# Fitting a minibinder to an Abi family protein

A surface that mixes oily and charged side chains poses a double problem: a binder must shield the oily ones from water without stranding the charges. Such is this largely helical site on an Abi family protein from Catenibacterium mitsuokai.

Target: MNKPFITYTAQVEKLTNEKHLIVTDTNFAITSLKNISYFGLIGGYKHPFIDVQTHKYMNNTSFEDIVTLYEFDEELRGLFFKYLCHIEIKLRSSISYYFCQKHGERQEEYLNPANYSKLLFCKWVVSSNLLQAML

Starting binder, a 66-residue design with three helices: SSLQDLRDPMRRFAERAERSGSRAALDLAREVERAEREVDRARARGATEDELIAILSERLQGIHMN

Backbone model:
């Protein structure tokens, strides 16, 4: 069953009135929801702050606390992805050198990006442990 | 270095969370600071940059699961 459309203002009112989230800067909250989305921001990062028995936010939890966690995870994901891409390049180069040394073949044939698509997927799996828990 | 790039967002997060009135935010900040200290100790023992990044990944992954 699809949920009805609600405005960003109504989303903030739901968080404050039904879930007891502290929102002191309504314009910041609306802007954050517009830029990230309710599902991406709230759905992705609320869980450390939720009381498991009431399903409402723990005392003194603010909208800013959720945004701070989101921004931290976004920065970490970007940095871990960048790091893993550097590892992929090193592995590709080392594998190509070994094959060319052993077989006397041109290095370009073994540097085909398609051969490294599985390696890129493995990089996403390593980094996704943090992100899957957050999503 | 890649490890140094991670220290800035960790420090910013801990600083922001320490100003929060939320117990959950403070607990997360303490976990992040603890992870950073574990990395420092491992580096002093000669851990490679790959090993240090793995330590951070595991520690930070566990913060929201506990």
């Amino acid at each position: 069953m699809n949920k009805p459309f609600i405005t960003y203002t109504a989303q903030v009112e739901k968080l404050t009135n039904e879930k007891h989230l502290i929102v002191t800067d309504t314009n910041f909250a609306i802007t954050s929801l517009k830029n990230i989305s309710y599902f991406g921001l709230i759905g992705g990062y609320k869980h450390p702050f939720i009381d498991v028995q009431t399903h409402k936010y723990m005392n003194n939890t603010s909208f800013e606390d959720i945004v701070t966690l989101y921004e931290f995870d976004e920065e970490l994901r970007g940095l871990f992805f960048k790091y893993l891409c550097h590892i992929e390049i090193k592995l590709r180069s080392s594998i190509s050198y070994y094959f060319c040394q052993k077989h006397g073949e041109r290095q370009e044939e073994y540097l085909n990006p398609a051969n490294y698509s599985k390696l890129l997927f493995c990089k996403w799996v390593v980094s996704s442990n943090l992100l899957q828990a957050m999503l | 270095s890649s490890l140094q790039d991670l220290r800035d967002p960790m420090r910013r997060f801990a600083e922001r969370a320490e100003r929060s009135g939320s117990r959950a935010a403070l607990d997360l900040a303490r976990e992040v600071e603890r992870a950073e200290r574990e990395v420092d100790r491992a580096r002093a023992r000669g851990a490679t940059e790959d090993e240090l990044i793995a330590i951070l990944s595991e520690r930070l992954q566990g913060i929201h699961m506990n």

Every structure and binding effect described here is computed, not measured. Each mutant alters the binder, and is built on and compared with the best design so far.

## 1. F13M

F13, in helix 1, rests on the target's T68, L69 and F72. Is the predicted effect of F13M on affinity positive, negative or null?

Strongly negative. No reliable binding pose emerges. Methionine is hydrophobic too, but probably cannot replace the ring's broad, rigid face.

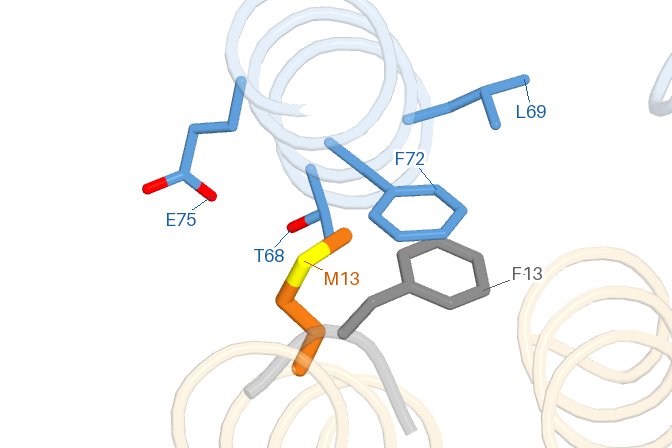
F13M overlaid on the earlier pose near target T68, L69, F72 and E75, with the old side chain gray, the new one orange and target residues blue. Only one of the repeated predictions is pictured each time, with dashes for its possible hydrogen bonds; the text counts only contacts that most of the models share.

## 2. R16T+I53V

R16 touches the target's T68 and forms a salt bridge with its E71, while I53, in helix 3, lies against its F80 and Y83. Predicted gain, loss or no change from R16T+I53V?

A large loss. The binder sits differently, with T16 on target F49 and D65, and V53 on L79, F80 and Y83. Either the missing salt bridge or the smaller hydrophobe could be responsible.

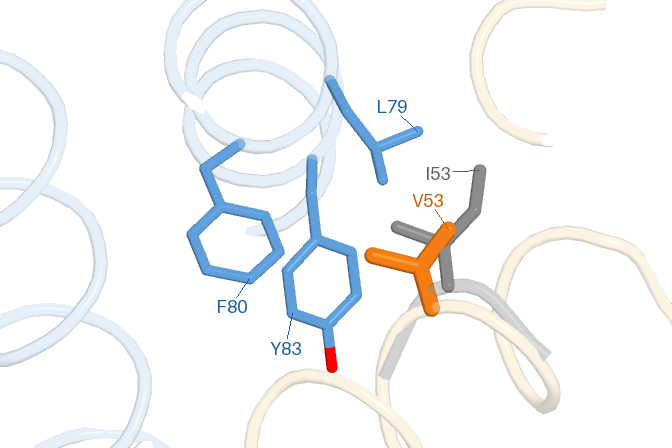
I53V near target L79, F80 and Y83.

## 3. L6Q+L60F

L6, in helix 1, contacts the target's L79 and F80, and L60, in helix 3, its L76. Is L6Q+L60F expected to make a better or a worse binder?

A much worse one, with no dependable pose. A polar amide may suit this oily patch poorly, or the larger ring may crowd it.

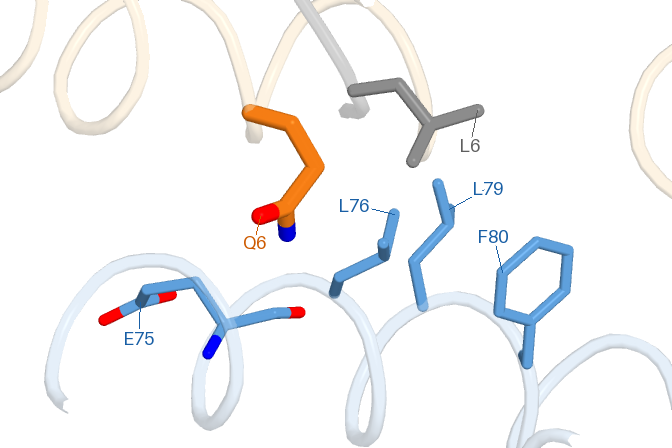
L6Q near target E75, L76, L79 and F80.

## 4. A24L+H64F

A24, in helix 2, touches the target's F49, while H64, late in helix 3, only grazes its A133 and M134. Is the modelled effect of A24L+H64F positive, negative or null?

Strongly negative. The binder's placement becomes uncertain. Both mutations add hydrophobic bulk, and this mutant cannot separate their effects.

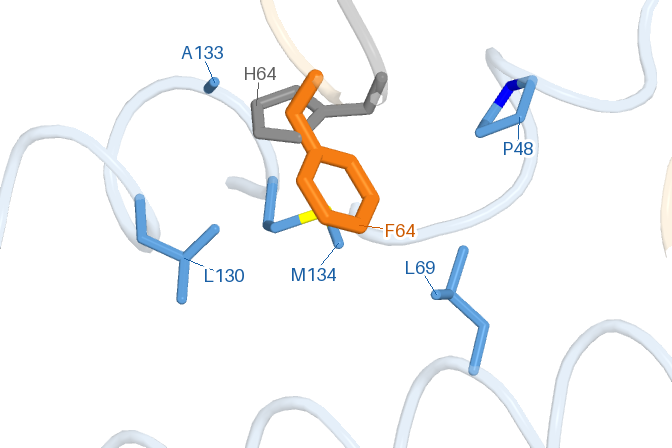
H64F overlaid on the earlier pose near target P48, L69, L130, A133 and M134.

## 5. L6E+F13Y

L6 meets the target's L79 and F80, and F13 its T68, L69 and F72. Does the model give a gain, a loss or no change for L6E+F13Y?

A large loss, without a credible pose. Both mutations bring polar groups to mostly nonpolar contacts, where shedding water is probably costly.

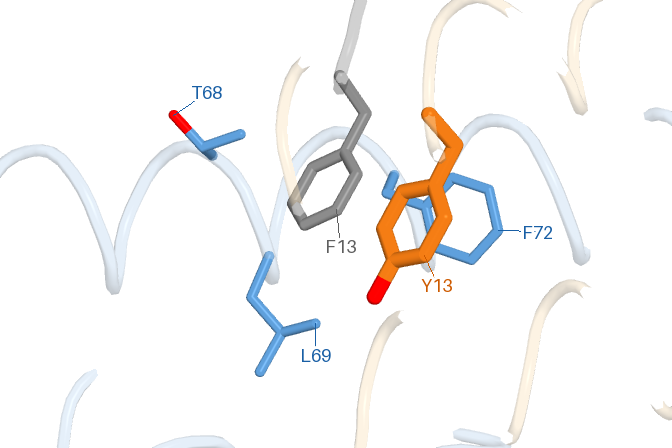
F13Y near target T68, L69 and F72.

## 6. D50E

D50, in helix 3, hydrogen-bonds to the target's Y83. Should D50E make a better or a worse binder in the model?

Neither; it stays comparable, and is not kept. The pose shifts, E50 touches target S117, and binder L56 reaches target F80. These contacts may offset the lost hydrogen bond.

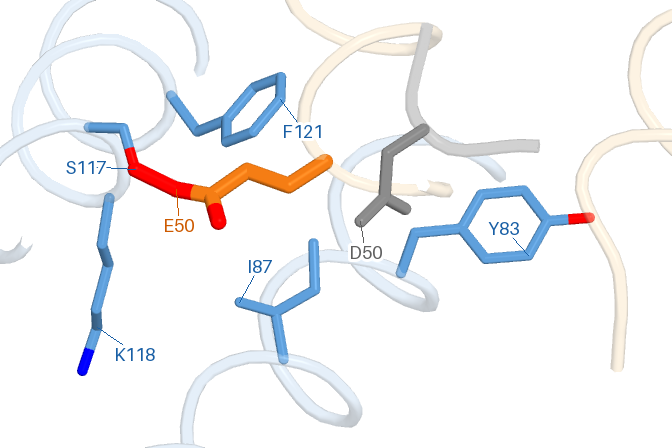
D50E near target Y83, I87, S117, K118 and F121.

## 7. S20K+S22Y

In the loop after helix 1, S20 hydrogen-bonds to the target's D65, and S22 skims its F49, N59, N60, T61 and D65. Is the computed effect of S20K+S22Y positive, negative or null?

Strongly negative. No trustworthy pose remains. Although lysine could pair with aspartate, the loop may lack room for one or both larger side chains.

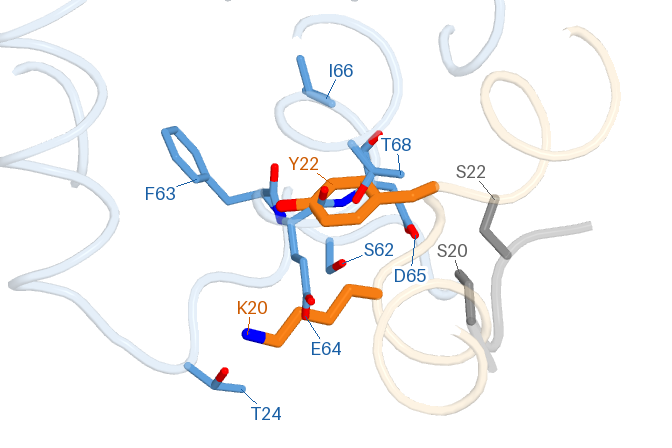
S20K and S22Y overlaid on the earlier pose near target S62, E64, D65 and T68.

## 8. L6V

L6 lies against the target's L79 and F80. Predicted gain, loss or no change from L6V?

No real change, so leucine stays. V6 keeps target L79 and trades F80 for L76, suggesting that a smaller hydrophobe can serve here.

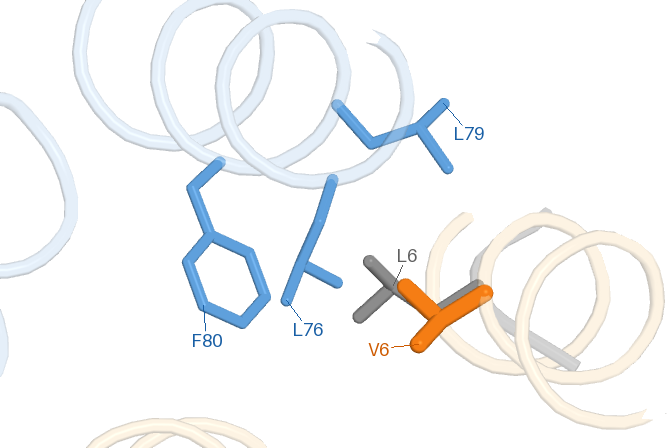
L6V near target L76, L79 and F80.

## 9. L6N+E49D

L6 covers the target's L79 and F80, while E49, in helix 3, just brushes its Y83. Is L6N+E49D predicted to make a better or a worse binder?

A far worse one, lacking a reliable pose. Polarity at position 6 is again a suspect, but aspartate could also weaken helix 3.

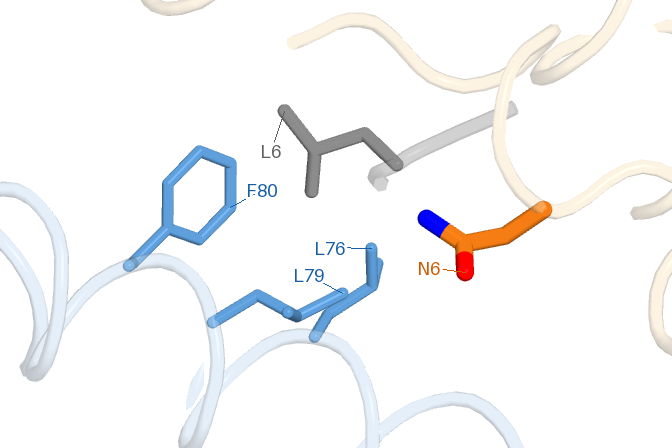
L6N overlaid on the earlier pose near target L76, L79 and F80.

## 10. E49Q

E49 makes only glancing contact with the target's Y83. Is the expected effect of E49Q positive, negative or null?

Strongly negative. The pose shifts and Q49 settles against target Y83. The contacts do not explain so large a drop.

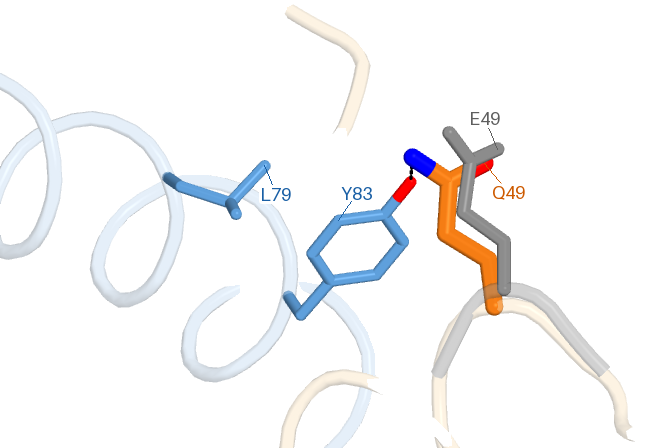
E49Q near target L79 and Y83.

## 11. D5R+S22G

D5, in helix 1, touches the target's L79, and S22 hovers near its F49, N59, N60, T61 and D65. Modelled gain, loss or no change from D5R+S22G?

A large loss, with no convincing pose. The charge reversal or a floppier loop might be to blame.

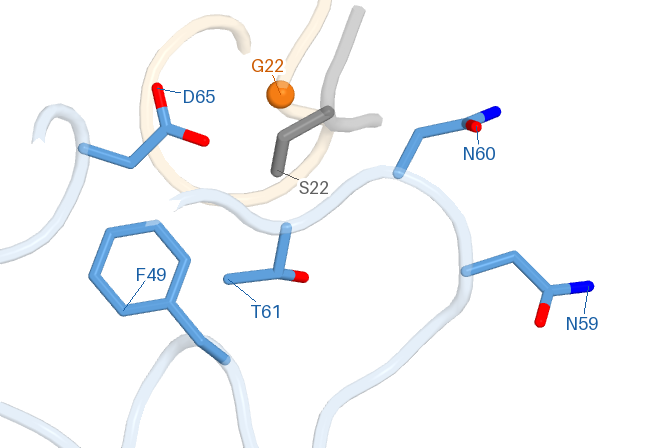
S22G overlaid on the earlier pose near target F49, N59, N60, T61 and D65.

## 12. L6I+H64F

L6 contacts the target's L79 and F80, while H64 hardly reaches its A133 and M134. Is L6I+H64F expected to make a better or a worse binder?

A better one, and it becomes the best design so far. I6 keeps both contacts, and in a shifted pose F64 nestles among target L69, F72, D73 and W124. Binder L60 gains target F80 and W124, and Q61 also reaches W124, while D5 leaves target L79.

The added aromatic packing plausibly helps, though neither mutation is tested alone. The result also casts suspicion on A24L in mutant 4.

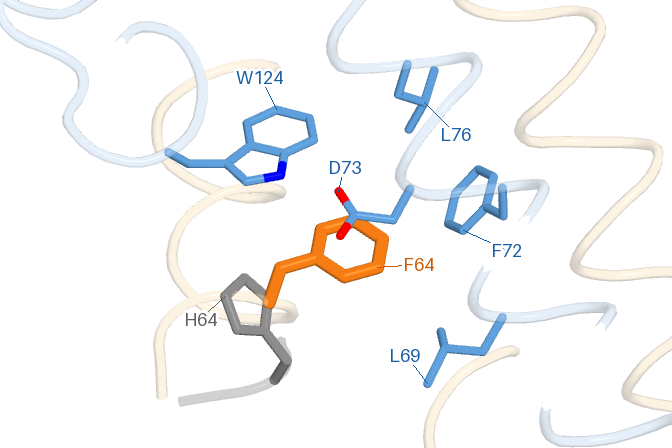
H64F near target L69, F72, D73, L76 and W124.

## 13. V32I+I53L

V32, in helix 2, touches the target's F72, and I53 its F80 and Y83. Is the predicted effect of V32I+I53L positive, negative or null?

Strongly negative. Both positions keep their partners, and binder D5 and P9 gain target L79 and F72 respectively, but L60 and F64 lose target W124. Small changes in shape may displace the end of helix 3.

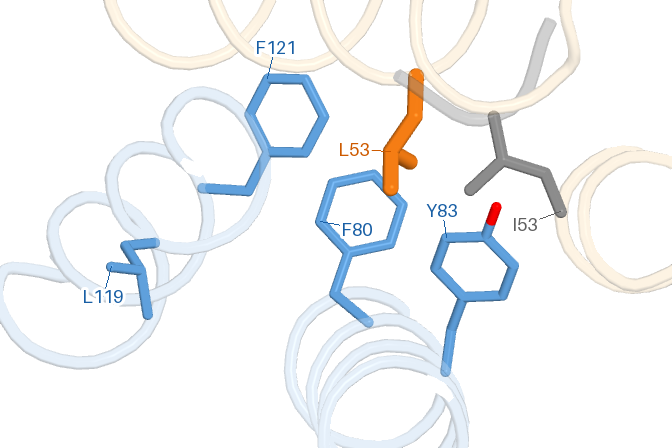
I53L near target F80, Y83, L119 and F121.

## 14. I6Q+L60V

I6 rests on the target's L79 and F80, and L60 on its L76, F80 and W124. Computed gain, loss or no change from I6Q+L60V?

A large loss, and the pose becomes unreliable. One mutation adds polarity and the other shortens a side chain, so both probably thin the hydrophobic cover around target F80.

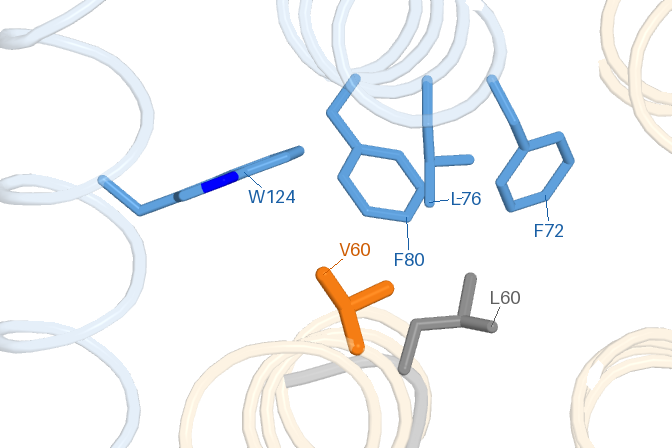
L60V near target F72, L76, F80 and W124.

## 15. A25M

A25, in helix 2, scarcely reaches the target's F49 and D65. Should A25M make a better or a worse binder in the model?

A better one, which takes over as the best design so far. M25 lies against target F49, D65 and T68, and binder D5 gains target Y83. The long, flexible side chain seems to fill spare room, outweighing the loss of R16's salt bridge to target E71 and L28's contact with target P48.

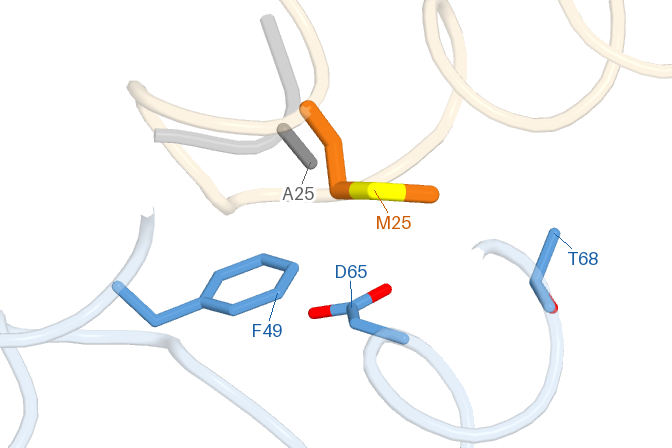
A25M near target F49, D65 and T68.

## 16. F13I+F64Y

F13 sits on the target's T68, L69 and F72, and F64 among its L69, F72, D73 and W124. Is the modelled effect of F13I+F64Y positive, negative or null?

Strongly negative. The pose shifts, I13 loses target L69, and Y64 keeps only D73. Binder D5 and I6 also leave target Y83. Regained polar links, from R16 to target E71 and D50 to target Y83, apparently cannot make up for the lost packing.

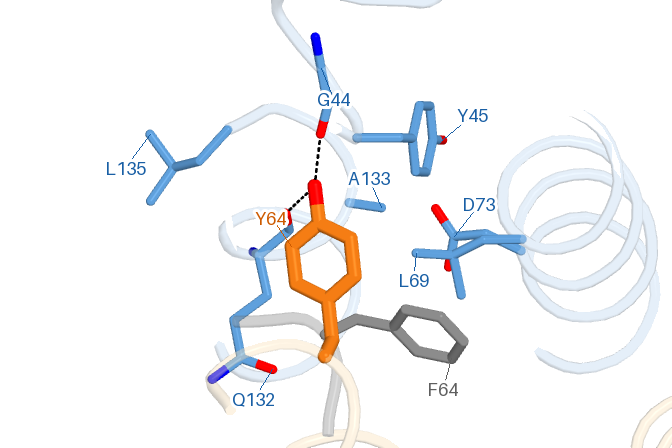
F64Y near target G44, Y45, L69, D73 and Q132.

## 17. S20G

S20 offers a hydrogen bond from the loop to the target's D65. Predicted gain, loss or no change from S20G?

A loss. G20 holds no lasting target contact, and binder D5 and I6 leave target Y83, though P9, D50 and F64 gain contacts. The serine hydroxyl likely helps anchor the loop, which glycine may also loosen.

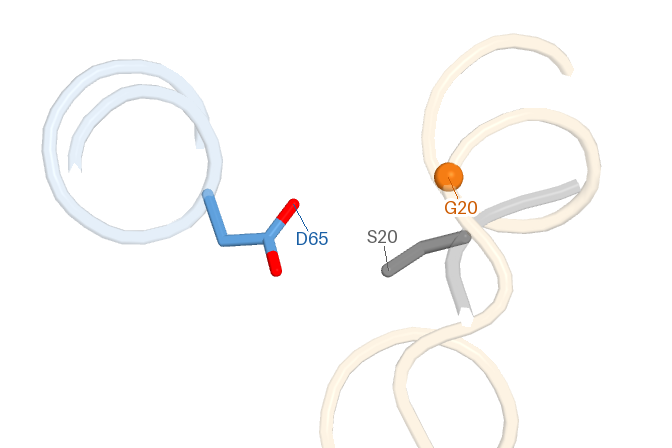
S20G near target D65.

## 18. S57R

S57, in helix 3, touches the target's F80. Is S57R expected to make a better or a worse binder?

Neither; it is comparable, and serine stays. R57 still meets target F80, perhaps through its nonpolar stem. Binder D5 and I6 lose target Y83, while P9, R16 and D50 gain contacts, in what looks like an even trade.

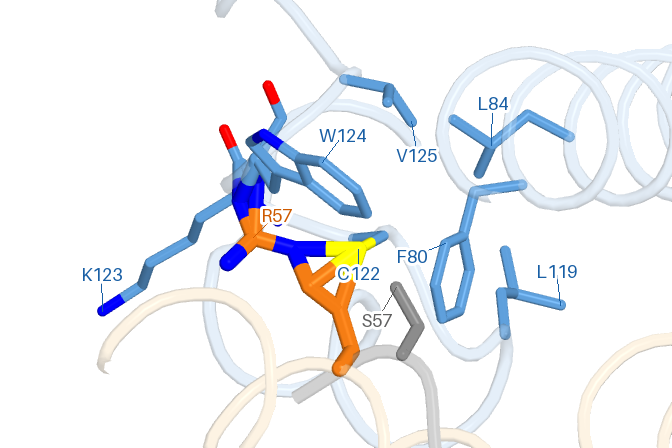
S57R near target F80, L84, C122 and W124.

## 19. F64Y

F64 contacts the target's L69, F72, D73 and W124. Is the computed effect of F64Y positive, negative or null?

About null, so phenylalanine stays. Y64 touches target Y45, P48, L69 and D73 and hydrogen-bonds to D73, perhaps compensating for leaving F72 and W124. This points to F13I, alone or in combination, as the trouble in mutant 16.

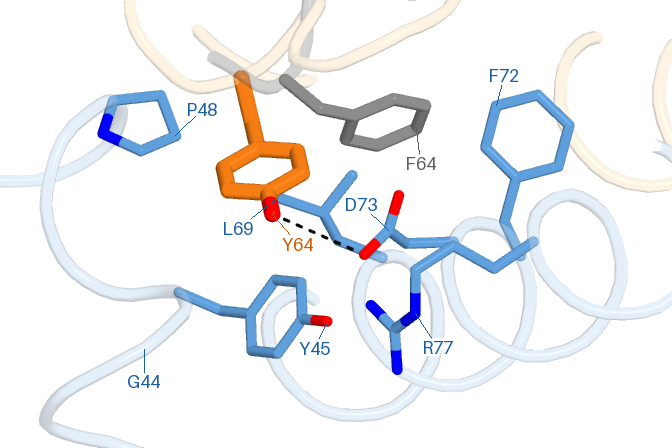
F64Y near target Y45, P48, L69, F72 and D73.

## What this target wants

The best design overall is mutant 15, carrying L6I+A25M+H64F. It is predicted to bind far better than the start, and its interface is modelled with confidence.

Final binder: SSLQDIRDPMRRFAERAERSGSRAMLDLAREVERAEREVDRARARGATEDELIAILSERLQGIFMN

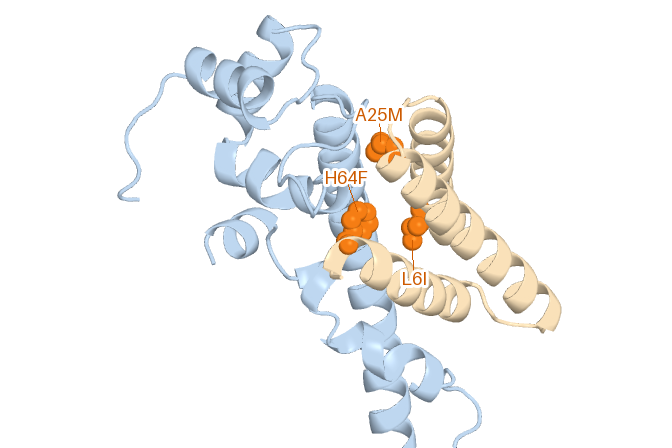
The final complex, with the target pale blue, the binder pale orange and the mutated side chains as orange spheres.

The predictions favor broad hydrophobic cover. Binder F13 lies on the target's T68, L69 and F72, with M10 and V32 also on F72. Aliphatic side chains at binder positions 6, 53 and 60 gather around the target's F80, with I53 also reaching Y83 and L60 reaching L76 and W124. They also favor methionine at binder position 25, against the target's F49, and an aromatic ring at 64, either phenylalanine or tyrosine.

Polar contacts complete the modelled interface. Binder S20 hydrogen-bonds to target D65, while binder R12 and D50 form salt bridges with target E75 and K90 respectively. D50E and S57R are tolerated without predicted gain.

The predictions argue against F13M, S20G and E49Q, each tested alone. Evidence from paired mutations is less certain, but it disfavors other replacements of F13, polar residues at position 6, bulk at 20, 22 or 24, and reshaping of V32, I53 or L60.